The target is a HEPN family nuclease from Comamonadaceae, and the binder is a nanobody; both are numbered straight along the chain.

Target: MQYERDFPRCFMARTKKNLEQYQGDFEATHLVNSLLGLLIVPKEAQFTNIPDTPVDQLCGDDWGNITDWLGRPTRCDLGHVHTLTLRQFVRRLRNAVAHFEVQPFPERGVVKGFKFADRKSSFEASIPIEDLKRFVQKLCSSLSDQPE
Starting nanobody, the first incumbent: EVQLVESGGGLVQPGGSLRLSCAASGVTGDIVQQGWFRQAPGKGREFVATHRVGRYGDRTNYADSVKGRFTISRDNAGNSVYLQMNSLRAEDTAVYYCLFKVRSGSSSFSYKKYWGQGTQVTVSS

Here is the predicted structure of the unmutated complex.
């Protein structure tokens, strides 16, 4: 299997296909692997496909109710607390992955979801597996090649 | 069935004030967000203001074009949401719609959006 011209673009398209076609017994692992790829492989410029809109202002888009996943906000984040944008949320997930701050819950037994943390920004999100699946699918579509 | 009824629109001179109200009936789920949007003739519906209910506190947000002039608020029960509009300008002329987002299940993707029928605001001398 070759990645000949545009590795990030090809990776995104194949990740989308694998997400749609997956029929195995390890859905949680498959989902996390897909998320890691989608957050690490694209360059910073490619995240401009992700709206830089506060999650409270989104209309018509179905990214889920992101605030359900957020942990207790802190007052330490810059002294200029603003509404978290979707692009900022995605970058915080990327930071959590990059710093190995991702843990399943419960820690033992059947995985119900994953906790993401970014210590530098005091970010914390706990995302149930069903919500994570739908979010990853939406993220993959947004980062993929646009069909013509 | 959920119904939203806006009121409080009308004709006002530039610099004037109006207070919009939106009353909901038939809501059976948890309200997660309330907001105001507007649509000028021949244009798409645009965001004005929102109030989001959160377990760590509520939050408000405003479009840049209305910050400092408009204030969103709600009653204690949450069945009504208001928009206080001050220092009105001709560009604020639009039909104003309220929005309630109501949870319909346990997933963060399980919610329904309800829109009111709209109330006209006209700012002219």
């Amino acid at each position: 299997m070759q990645y000949e011209r545009d590795f990030p673009r090809c990776f995104m398209a194949r990740t989308k296909k694998n997400l749609e076609q997956y029929q195995g017994d390890f859905e949680a692992t498959h989902l996390v692997n897909s998320l890691l790829g989608l957050l690490i492989v694209p360059k910073e410029a490619q995240f401009t496909n992700i709206p830089d809109t506060p999650v409270d202002q989104l209309c018509g888009d179905d990214w889920g109710n992101i605030t359900d996943w957020l942990g207790r906000p802190t007052r330490c984040d810059l002294g200029h607390v603003h509404t978290l944008t979707l692009r900022q949320f995605v970058r915080r997930l990327r930071n959590a992955v990059a710093h190995f701050e991702v843990q399943p819950f419960p820690e033992r037994g059947v995985v119900k979801g994953f906790k993401f943390a970014d210590r530098k920004s005091s970010f914390e999100a706990s995302i149930p597996i069903e919500d994570l699946k739908r979010f990853v699918q939406k993220l993959c579509s947004s980062l993929s090649d646009q069909p013509e | 069935e959920v119904q939203l009824v806006e009121s409080g629109g009308g004709l006002v001179q530039p610099g004037g004030s109006l207070r919009l109200s939106c009353a909901a009936s038939g809501v059976t789920g948890d309200i997660v967000q309330q907001g105001w949007f507007r649509q000028a003739p021949g244009k798409g519906r645009e965001f004005v203001a929102t109030h989001r209910v959160g377990r760590y506190g509520d939050r408000t947000n405003y479009a840049d074009s209305v910050k400092g002039r408009f204030t969103i608020s709600r009653d204690n029960a949450g069945n009504s949401v208001y928009l206080q509009m001050n220092s009105l300008r001709a560009e604020d002329t639009a039909v104003y719609y309220c929005l309630f987002k109501v949870r319909s299940g346990s997933s963060s993707f399980s919610y329904k959006k309800y829109w009111g029928q709209g109330t006209q605001v006209t700012v002219s001398s």

Every structure and every verdict here is computed, not measured, so better and worse mean predicted better and predicted worse.

The first candidate carries three substitutions: arginine 52 to glutamate in CDR2, and phenylalanine 109 to leucine and lysine 113 to tyrosine in CDR3. Together they are predicted to be strongly harmful, and the incumbent stays. In the incumbent, the binder's Arg52 forms a salt bridge with the target's Asp56, while its Phe109 lies among the target's Trp63, Trp69, Asp131 and Arg134. Lys113 has only slight contact, with Gly60. The model finds no dependable placement for the variant. A likely factor is charge: glutamate at 52 would face Asp56, acid against acid.

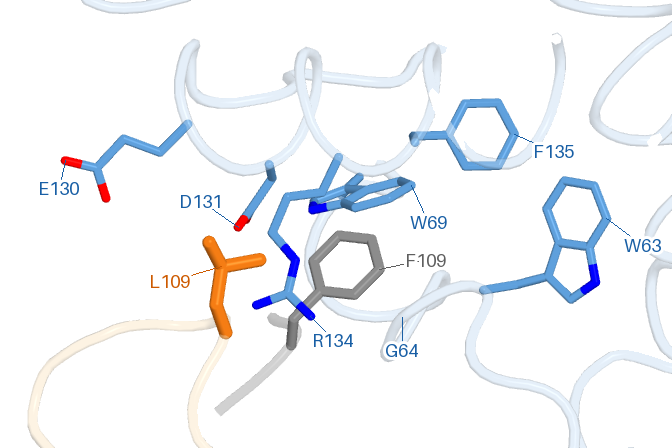
Phenylalanine 109 to leucine, with the old side chain in gray, the new one in orange and target residues, including Trp63, Trp69 and Arg134, in blue. Here and below, any dashes link polar atoms that lie close in one sampled model; the text follows the consensus of the predictions, so the two can differ.

Next come arginine 55 to phenylalanine in CDR2, and arginine 103 to tyrosine and serine 108 to histidine in CDR3. This candidate too is predicted to be strongly harmful and is dropped. In the incumbent, Arg55 hydrogen-bonds to the target's backbone at Asp68 and Leu70, Arg103 pairs with the acid of Asp68, and Ser108 sits against Asn65, Asp68 and Trp69 with several hydrogen bonds. No reliable arrangement emerges for the variant. Perhaps the loss of two positive charges near Asp68 matters, though the trial cannot separate the three changes.

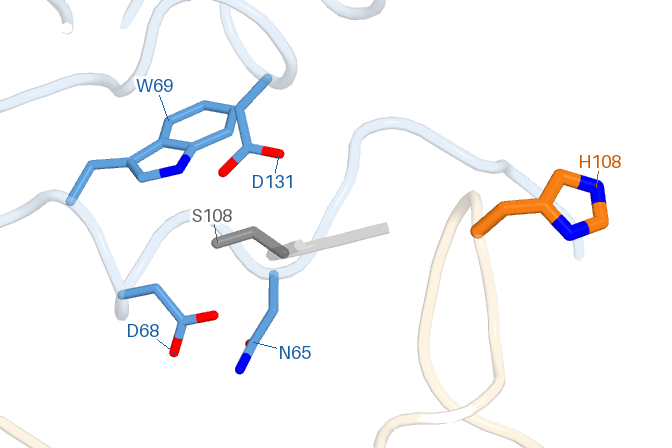
Serine 108 to histidine, drawn with the target's Asn65, Asp68, Trp69 and Asp131.

The following candidate changes arginine 52 to asparagine, arginine 55 to threonine and arginine 103 to glutamate. It is predicted to be strongly harmful, so the incumbent holds. All three arginines serve the same acidic stretch of target: Arg52 at Asp56, Arg55 at the backbone of Asp68 and Leu70, Arg103 at the side chain of Asp68. Again the model cannot settle the variant with confidence. The plain inference is electrostatic: two positive charges vanish and a third is reversed.

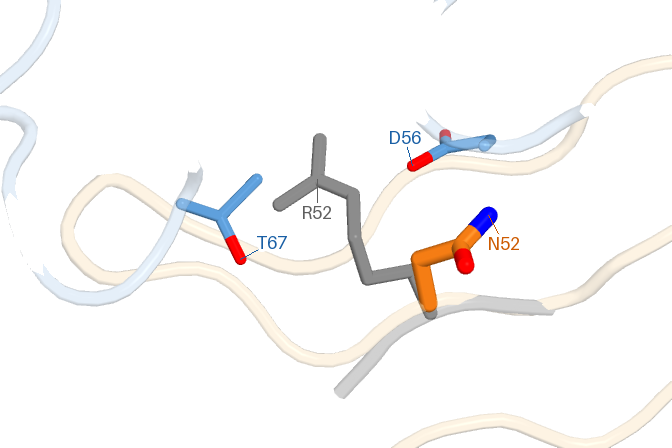
Arginine 52 to asparagine, drawn with the target's Asp56 and Thr67.

Now tyrosine 56 to serine and arginine 59 to proline, both in CDR2, join serine 108 to lysine in CDR3. The set is predicted to be strongly harmful and goes no further. Tyr56 covers the target's Gly71, Arg72 and Pro73; Arg59 makes light contact near Asp56, Pro73 and Val81; Ser108 holds its place beside Asn65, Asp68 and Trp69. The variant's own contacts cannot be trusted. One probable cost is size, since serine at 56 is too small to replace the broad ring of tyrosine.

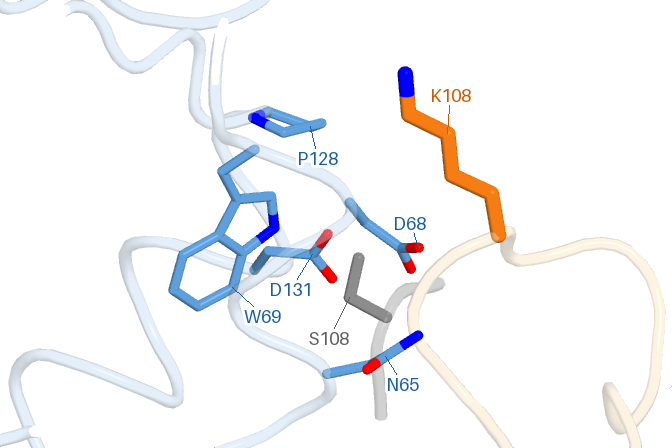
Serine 108 to lysine, drawn with target residues including Asn65, Asp68, Trp69 and Asp131.

Another candidate combines arginine 52 to lysine, arginine 55 to asparagine and serine 107 to leucine, the last in CDR3. The prediction is strongly harmful once more, and the incumbent is unchanged. Lysine keeps the positive charge that Arg52 offers Asp56, yet the trio still gives no trustworthy complex. Ser107 hydrogen-bonds to the target's Asp131 in the incumbent, and leucine's side chain cannot do that. This may contribute, but the blame cannot be assigned to one position.

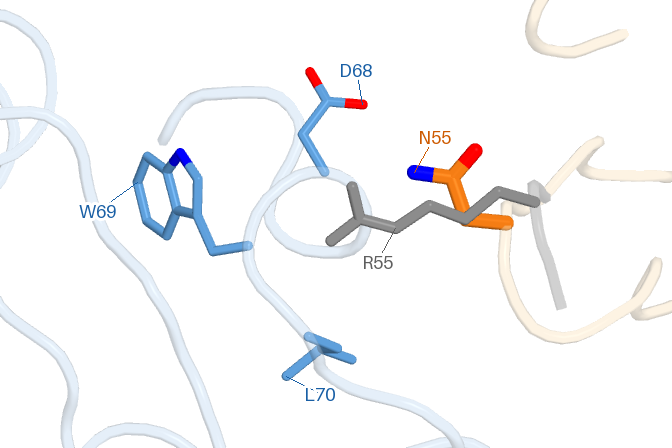
Arginine 55 to asparagine, drawn with the target's Asp68, Trp69 and Leu70.

The next three substitutions are aspartate 30 to serine in CDR1, and arginine 55 to lysine and tyrosine 56 to tryptophan in CDR2. They are predicted to be helpful, and this candidate becomes the incumbent. Residue 30 has no steady target contact before or after. Lys55 touches Asp68 and Leu70 only lightly, without arginine's hydrogen bonds. Trp56 still covers Gly71, Arg72 and Pro73, and adds a hydrogen bond to the backbone of Leu70. Elsewhere, the binder's Lys113 gains one to the backbone of Cys59. Tryptophan's large ring, with a polar group of its own, plausibly suits this loop, but the gain belongs to the set.

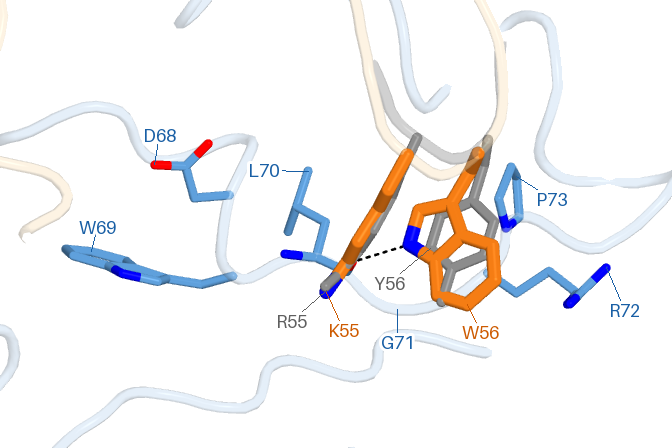
Tyrosine 56 to tryptophan and arginine 55 to lysine, drawn with target residues from Asp68 to Pro73.

From that new incumbent, valine 102 to isoleucine, serine 104 to threonine and serine 106 to proline are made together in CDR3. They are predicted to be helpful, and all three are carried forward. None of these positions steadily touches the target, before or after, so the contacts do not explain the gain. Proline is a stiff residue, and a better-ordered loop is one possibility.

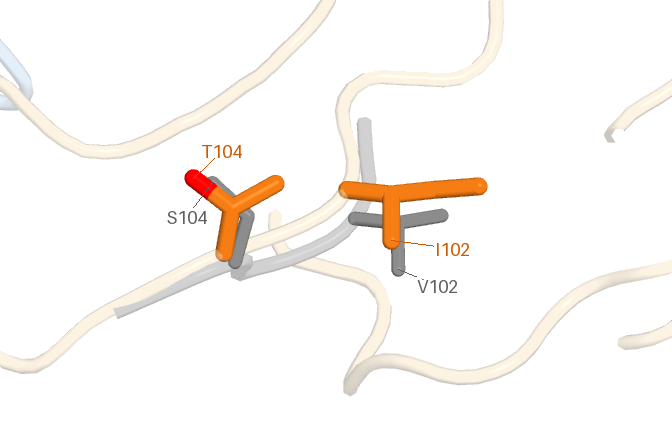
Valine 102 to isoleucine and serine 104 to threonine, with no target residue close enough to be drawn.

A single substitution follows: threonine 50 to leucine, in CDR2. It is predicted to be strongly harmful, and threonine remains. Thr50 has slight contact with the target's Asp56. Leucine turns to rest against Cys59 instead, while the binder's Gln33 loses its hydrogen bond to the backbone of Asp56. Lys55 gains one to Leu70's backbone, which evidently does not compensate. A greasy side chain seems a poor neighbor for the acidic Asp56.

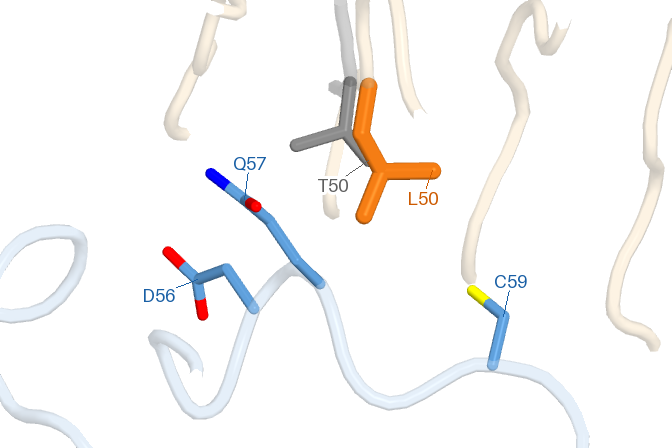
Threonine 50 to leucine, drawn with the target's Asp56, Gln57 and Cys59.

At the same position, threonine 50 to isoleucine is also predicted to be strongly harmful and is set aside. Isoleucine has only a light touch on Cys59. Gln33 again loses its bond to Asp56, and Trp56 loses its bond to Leu70. New contacts do appear, including a salt bridge between the binder's Lys113 and the target's Asp61, yet the prediction is still poor. As with leucine, replacing a small polar residue by a greasy one is the likely trouble.

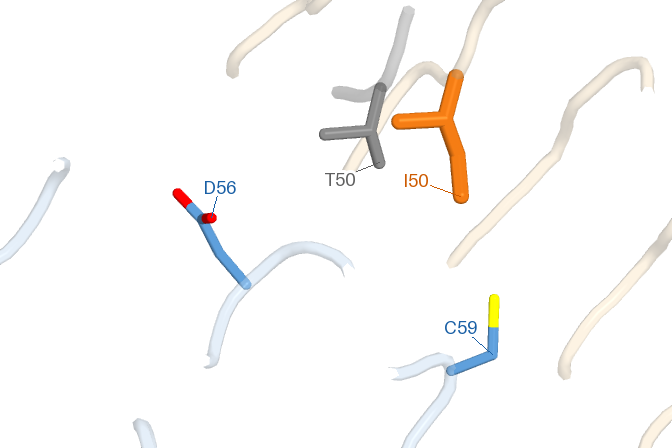
Threonine 50 to isoleucine, drawn with the target's Asp56 and Cys59.

The candidate after that pairs threonine 50 to histidine with serine 108 to aspartate and phenylalanine 109 to alanine. It is predicted to be strongly harmful, and the incumbent stands. Thr50 lies by Asp56, Ser108 bonds with Asn65, Asp68, Trp69 and Asp131, and Phe109 fills the space around Trp63 and Trp69. No firm placement is found for the variant. Aspartate at 108 would probably be repelled by Asp68 and Asp131, though its share of the harm is unknown.

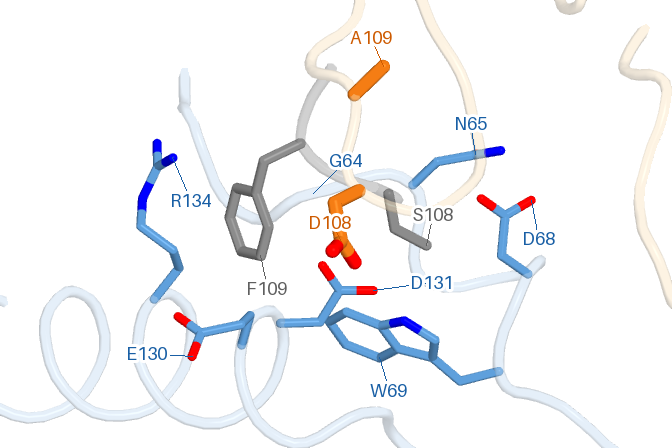
Phenylalanine 109 to alanine and serine 108 to aspartate, drawn with target residues including Asp68, Trp69, Asp131 and Arg134.

Glutamine 34 to arginine in CDR1, valine 53 to threonine in CDR2 and threonine 104 to serine in CDR3 are tried together next. The set is predicted to be strongly harmful and is rejected. None of the three has a steady target contact in either version. Nearby, the binder's Tyr111 gains contact with Asn65 and its Trp115 loses Cys59. Such small shifts do not account for so large a drop; a disturbance within the nanobody itself is possible.

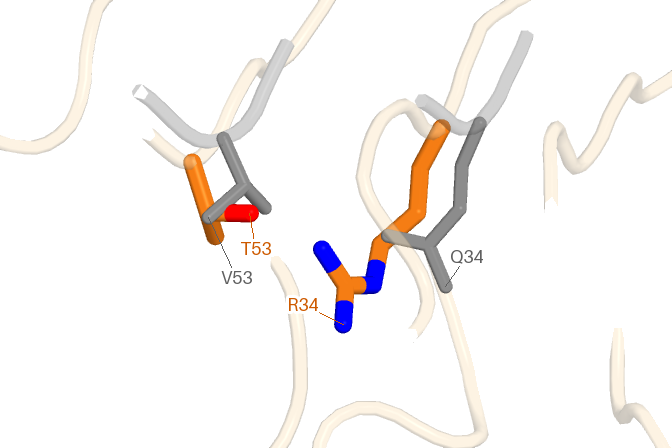
Glutamine 34 to arginine and valine 53 to threonine, with no target residue close enough to be drawn.

Serine 110 to aspartate, alone in CDR3, is predicted to be helpful and enters the incumbent. The serine has no steady partner; the aspartate forms a salt bridge with the target's Arg134. The binder's Asn61 also gains a hydrogen bond to Gln57, while Phe109 loses its contact with Asp62 and Trp115 its contact with Cys59. Opposite charges meeting is the natural explanation, and here only one residue has changed.

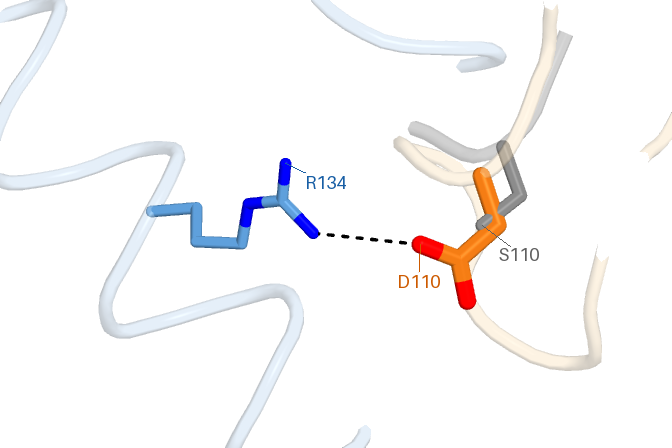
Serine 110 to aspartate, drawn with the target's Arg134.

Then arginine 59 to alanine, lysine 101 to phenylalanine and phenylalanine 109 to leucine are combined. The prediction is strongly harmful, and none is kept. In the incumbent, Arg59 rests against the target's His82, Lys101 touches Cys59 and hydrogen-bonds to Asn65, and Phe109 sits between Trp63 and Trp69. The variant has no dependable arrangement. Leucine's lack of an aromatic ring may weaken the fit among those tryptophans, but the other two changes could matter as much.

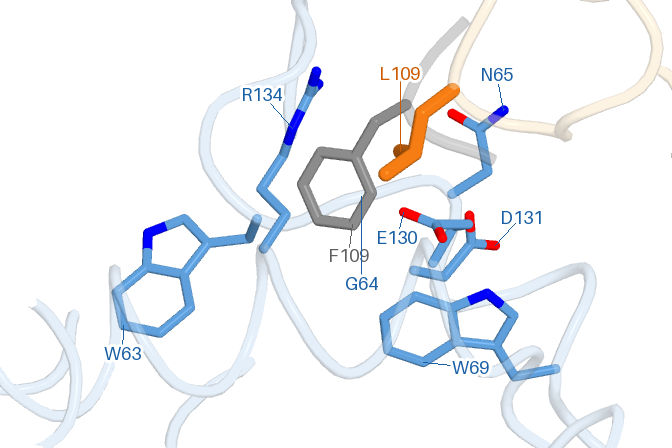
Phenylalanine 109 to leucine in the newer incumbent, drawn with target residues including Trp63, Trp69, Asp131 and Arg134.

Arginine 52 to threonine, tyrosine 111 to lysine and lysine 113 to histidine make up another candidate. It is predicted to be strongly harmful, and the incumbent remains. This time the new contacts can be read. Thr52 keeps Asp56 as a neighbor but loses the salt bridge. Lys111 stays near Gly64 and Asn65 without tyrosine's hydrogen bond to the backbone of Asp61. His113 moves to Cys59, giving up Lys113's salt bridge with Asp62. Losing two charge pairs with target acids is a reasonable explanation.

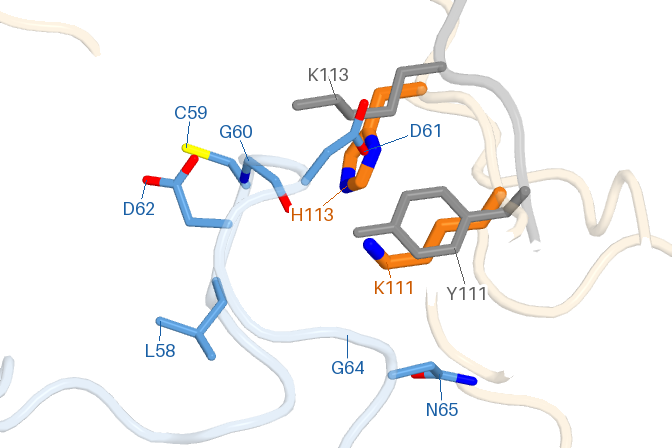
Tyrosine 111 to lysine and lysine 113 to histidine, drawn with target residues including Cys59, Gly60, Asp61 and Asp62.

Leucine 99 to isoleucine, in CDR3, is predicted to be harmless: about level with the incumbent, which is kept. Both side chains rest against the target's Cys59. They are similar in size and equally greasy, which fits the lack of change.

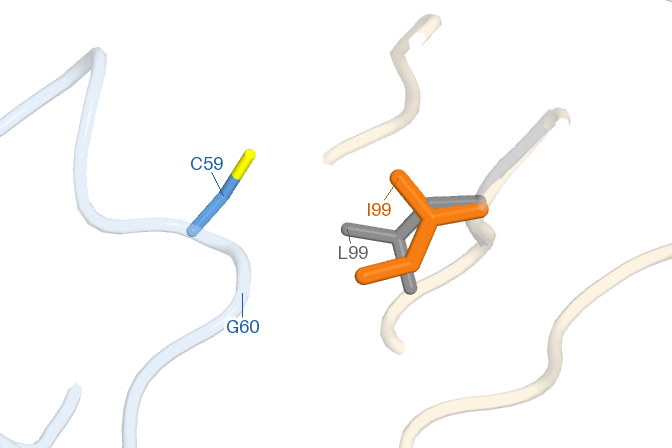
Leucine 99 to isoleucine, drawn with the target's Cys59 and Gly60.

Finally, tryptophan 56 to tyrosine is likewise predicted to be harmless, and the incumbent stays. Tyrosine loses the hydrogen bond to Leu70's backbone and the contact with His82, but still covers Gly71, Arg72 and Pro73. An aromatic ring over that loop is probably what counts most.

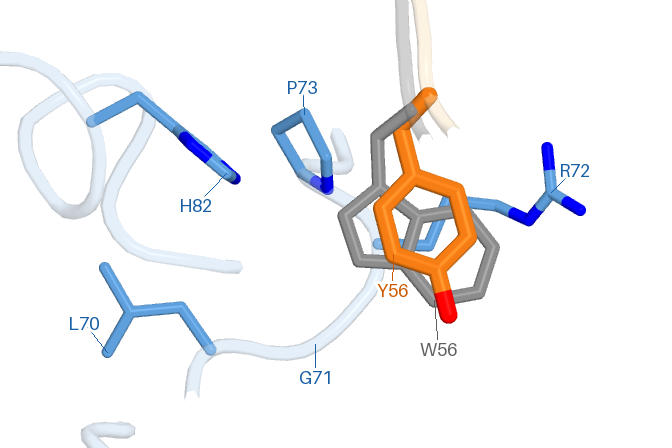
Tryptophan 56 to tyrosine, drawn with the target's Leu70, Gly71, Arg72, Pro73 and His82.

The overall best is therefore the incumbent that gained Asp110, predicted to be far better than the starting nanobody. It differs by Ser30, Lys55, Trp56, Ile102, Thr104, Pro106 and Asp110.

Best design: EVQLVESGGGLVQPGGSLRLSCAASGVTGSIVQQGWFRQAPGKGREFVATHRVGKWGDRTNYADSVKGRFTISRDNAGNSVYLQMNSLRAEDTAVYYCLFKIRTGPSSFDYKKYWGQGTQVTVSS

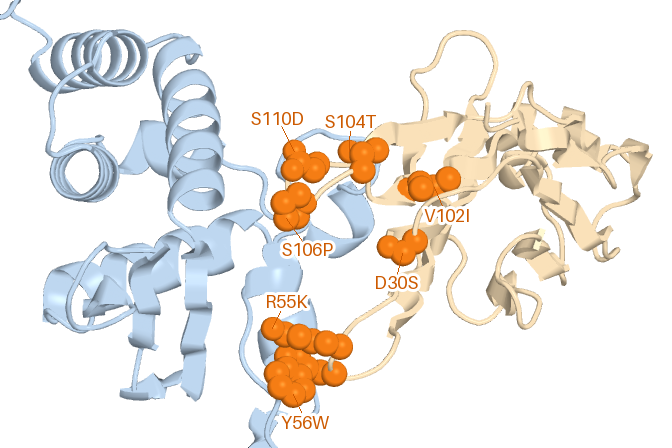
The whole final complex, with the target in pale blue, the binder in pale orange and the side chains that differ from the start as orange spheres.

What do the predictions favor against this target? The clearest lessons come from single substitutions. Position 110 gains from an acid that meets the target's Arg134. Position 50 should stay threonine, since leucine and isoleucine are both strongly harmful there. Position 99 accepts leucine or isoleucine against Cys59, and position 56 accepts tryptophan or tyrosine over Gly71 to Pro73.

Other lessons rest on grouped changes and are less certain. The target's acids appear to want positive partners: Arg52 for Asp56, Arg103 for Asp68 and Lys113 for Asp62. Every candidate that alters one of these fails, but always in company, and even lysine at 52 appears in a failing set. At 55, lysine occurs in a helpful set, while phenylalanine, threonine and asparagine occur only in harmful ones. Position 109 seems to need phenylalanine's ring among Trp63 and Trp69, and position 108 a small serine, with histidine, lysine and aspartate all found in failing sets.

The things to avoid, then, are acids facing Asp56 or Asp68, greasy residues at 50, and the loss of the aromatic ring at 56 or 109. Residues that never touch the target also deserve care: changes at 102, 104 and 106 help as a group, those at 34, 53 and 104 harm as a group, and the contacts explain neither.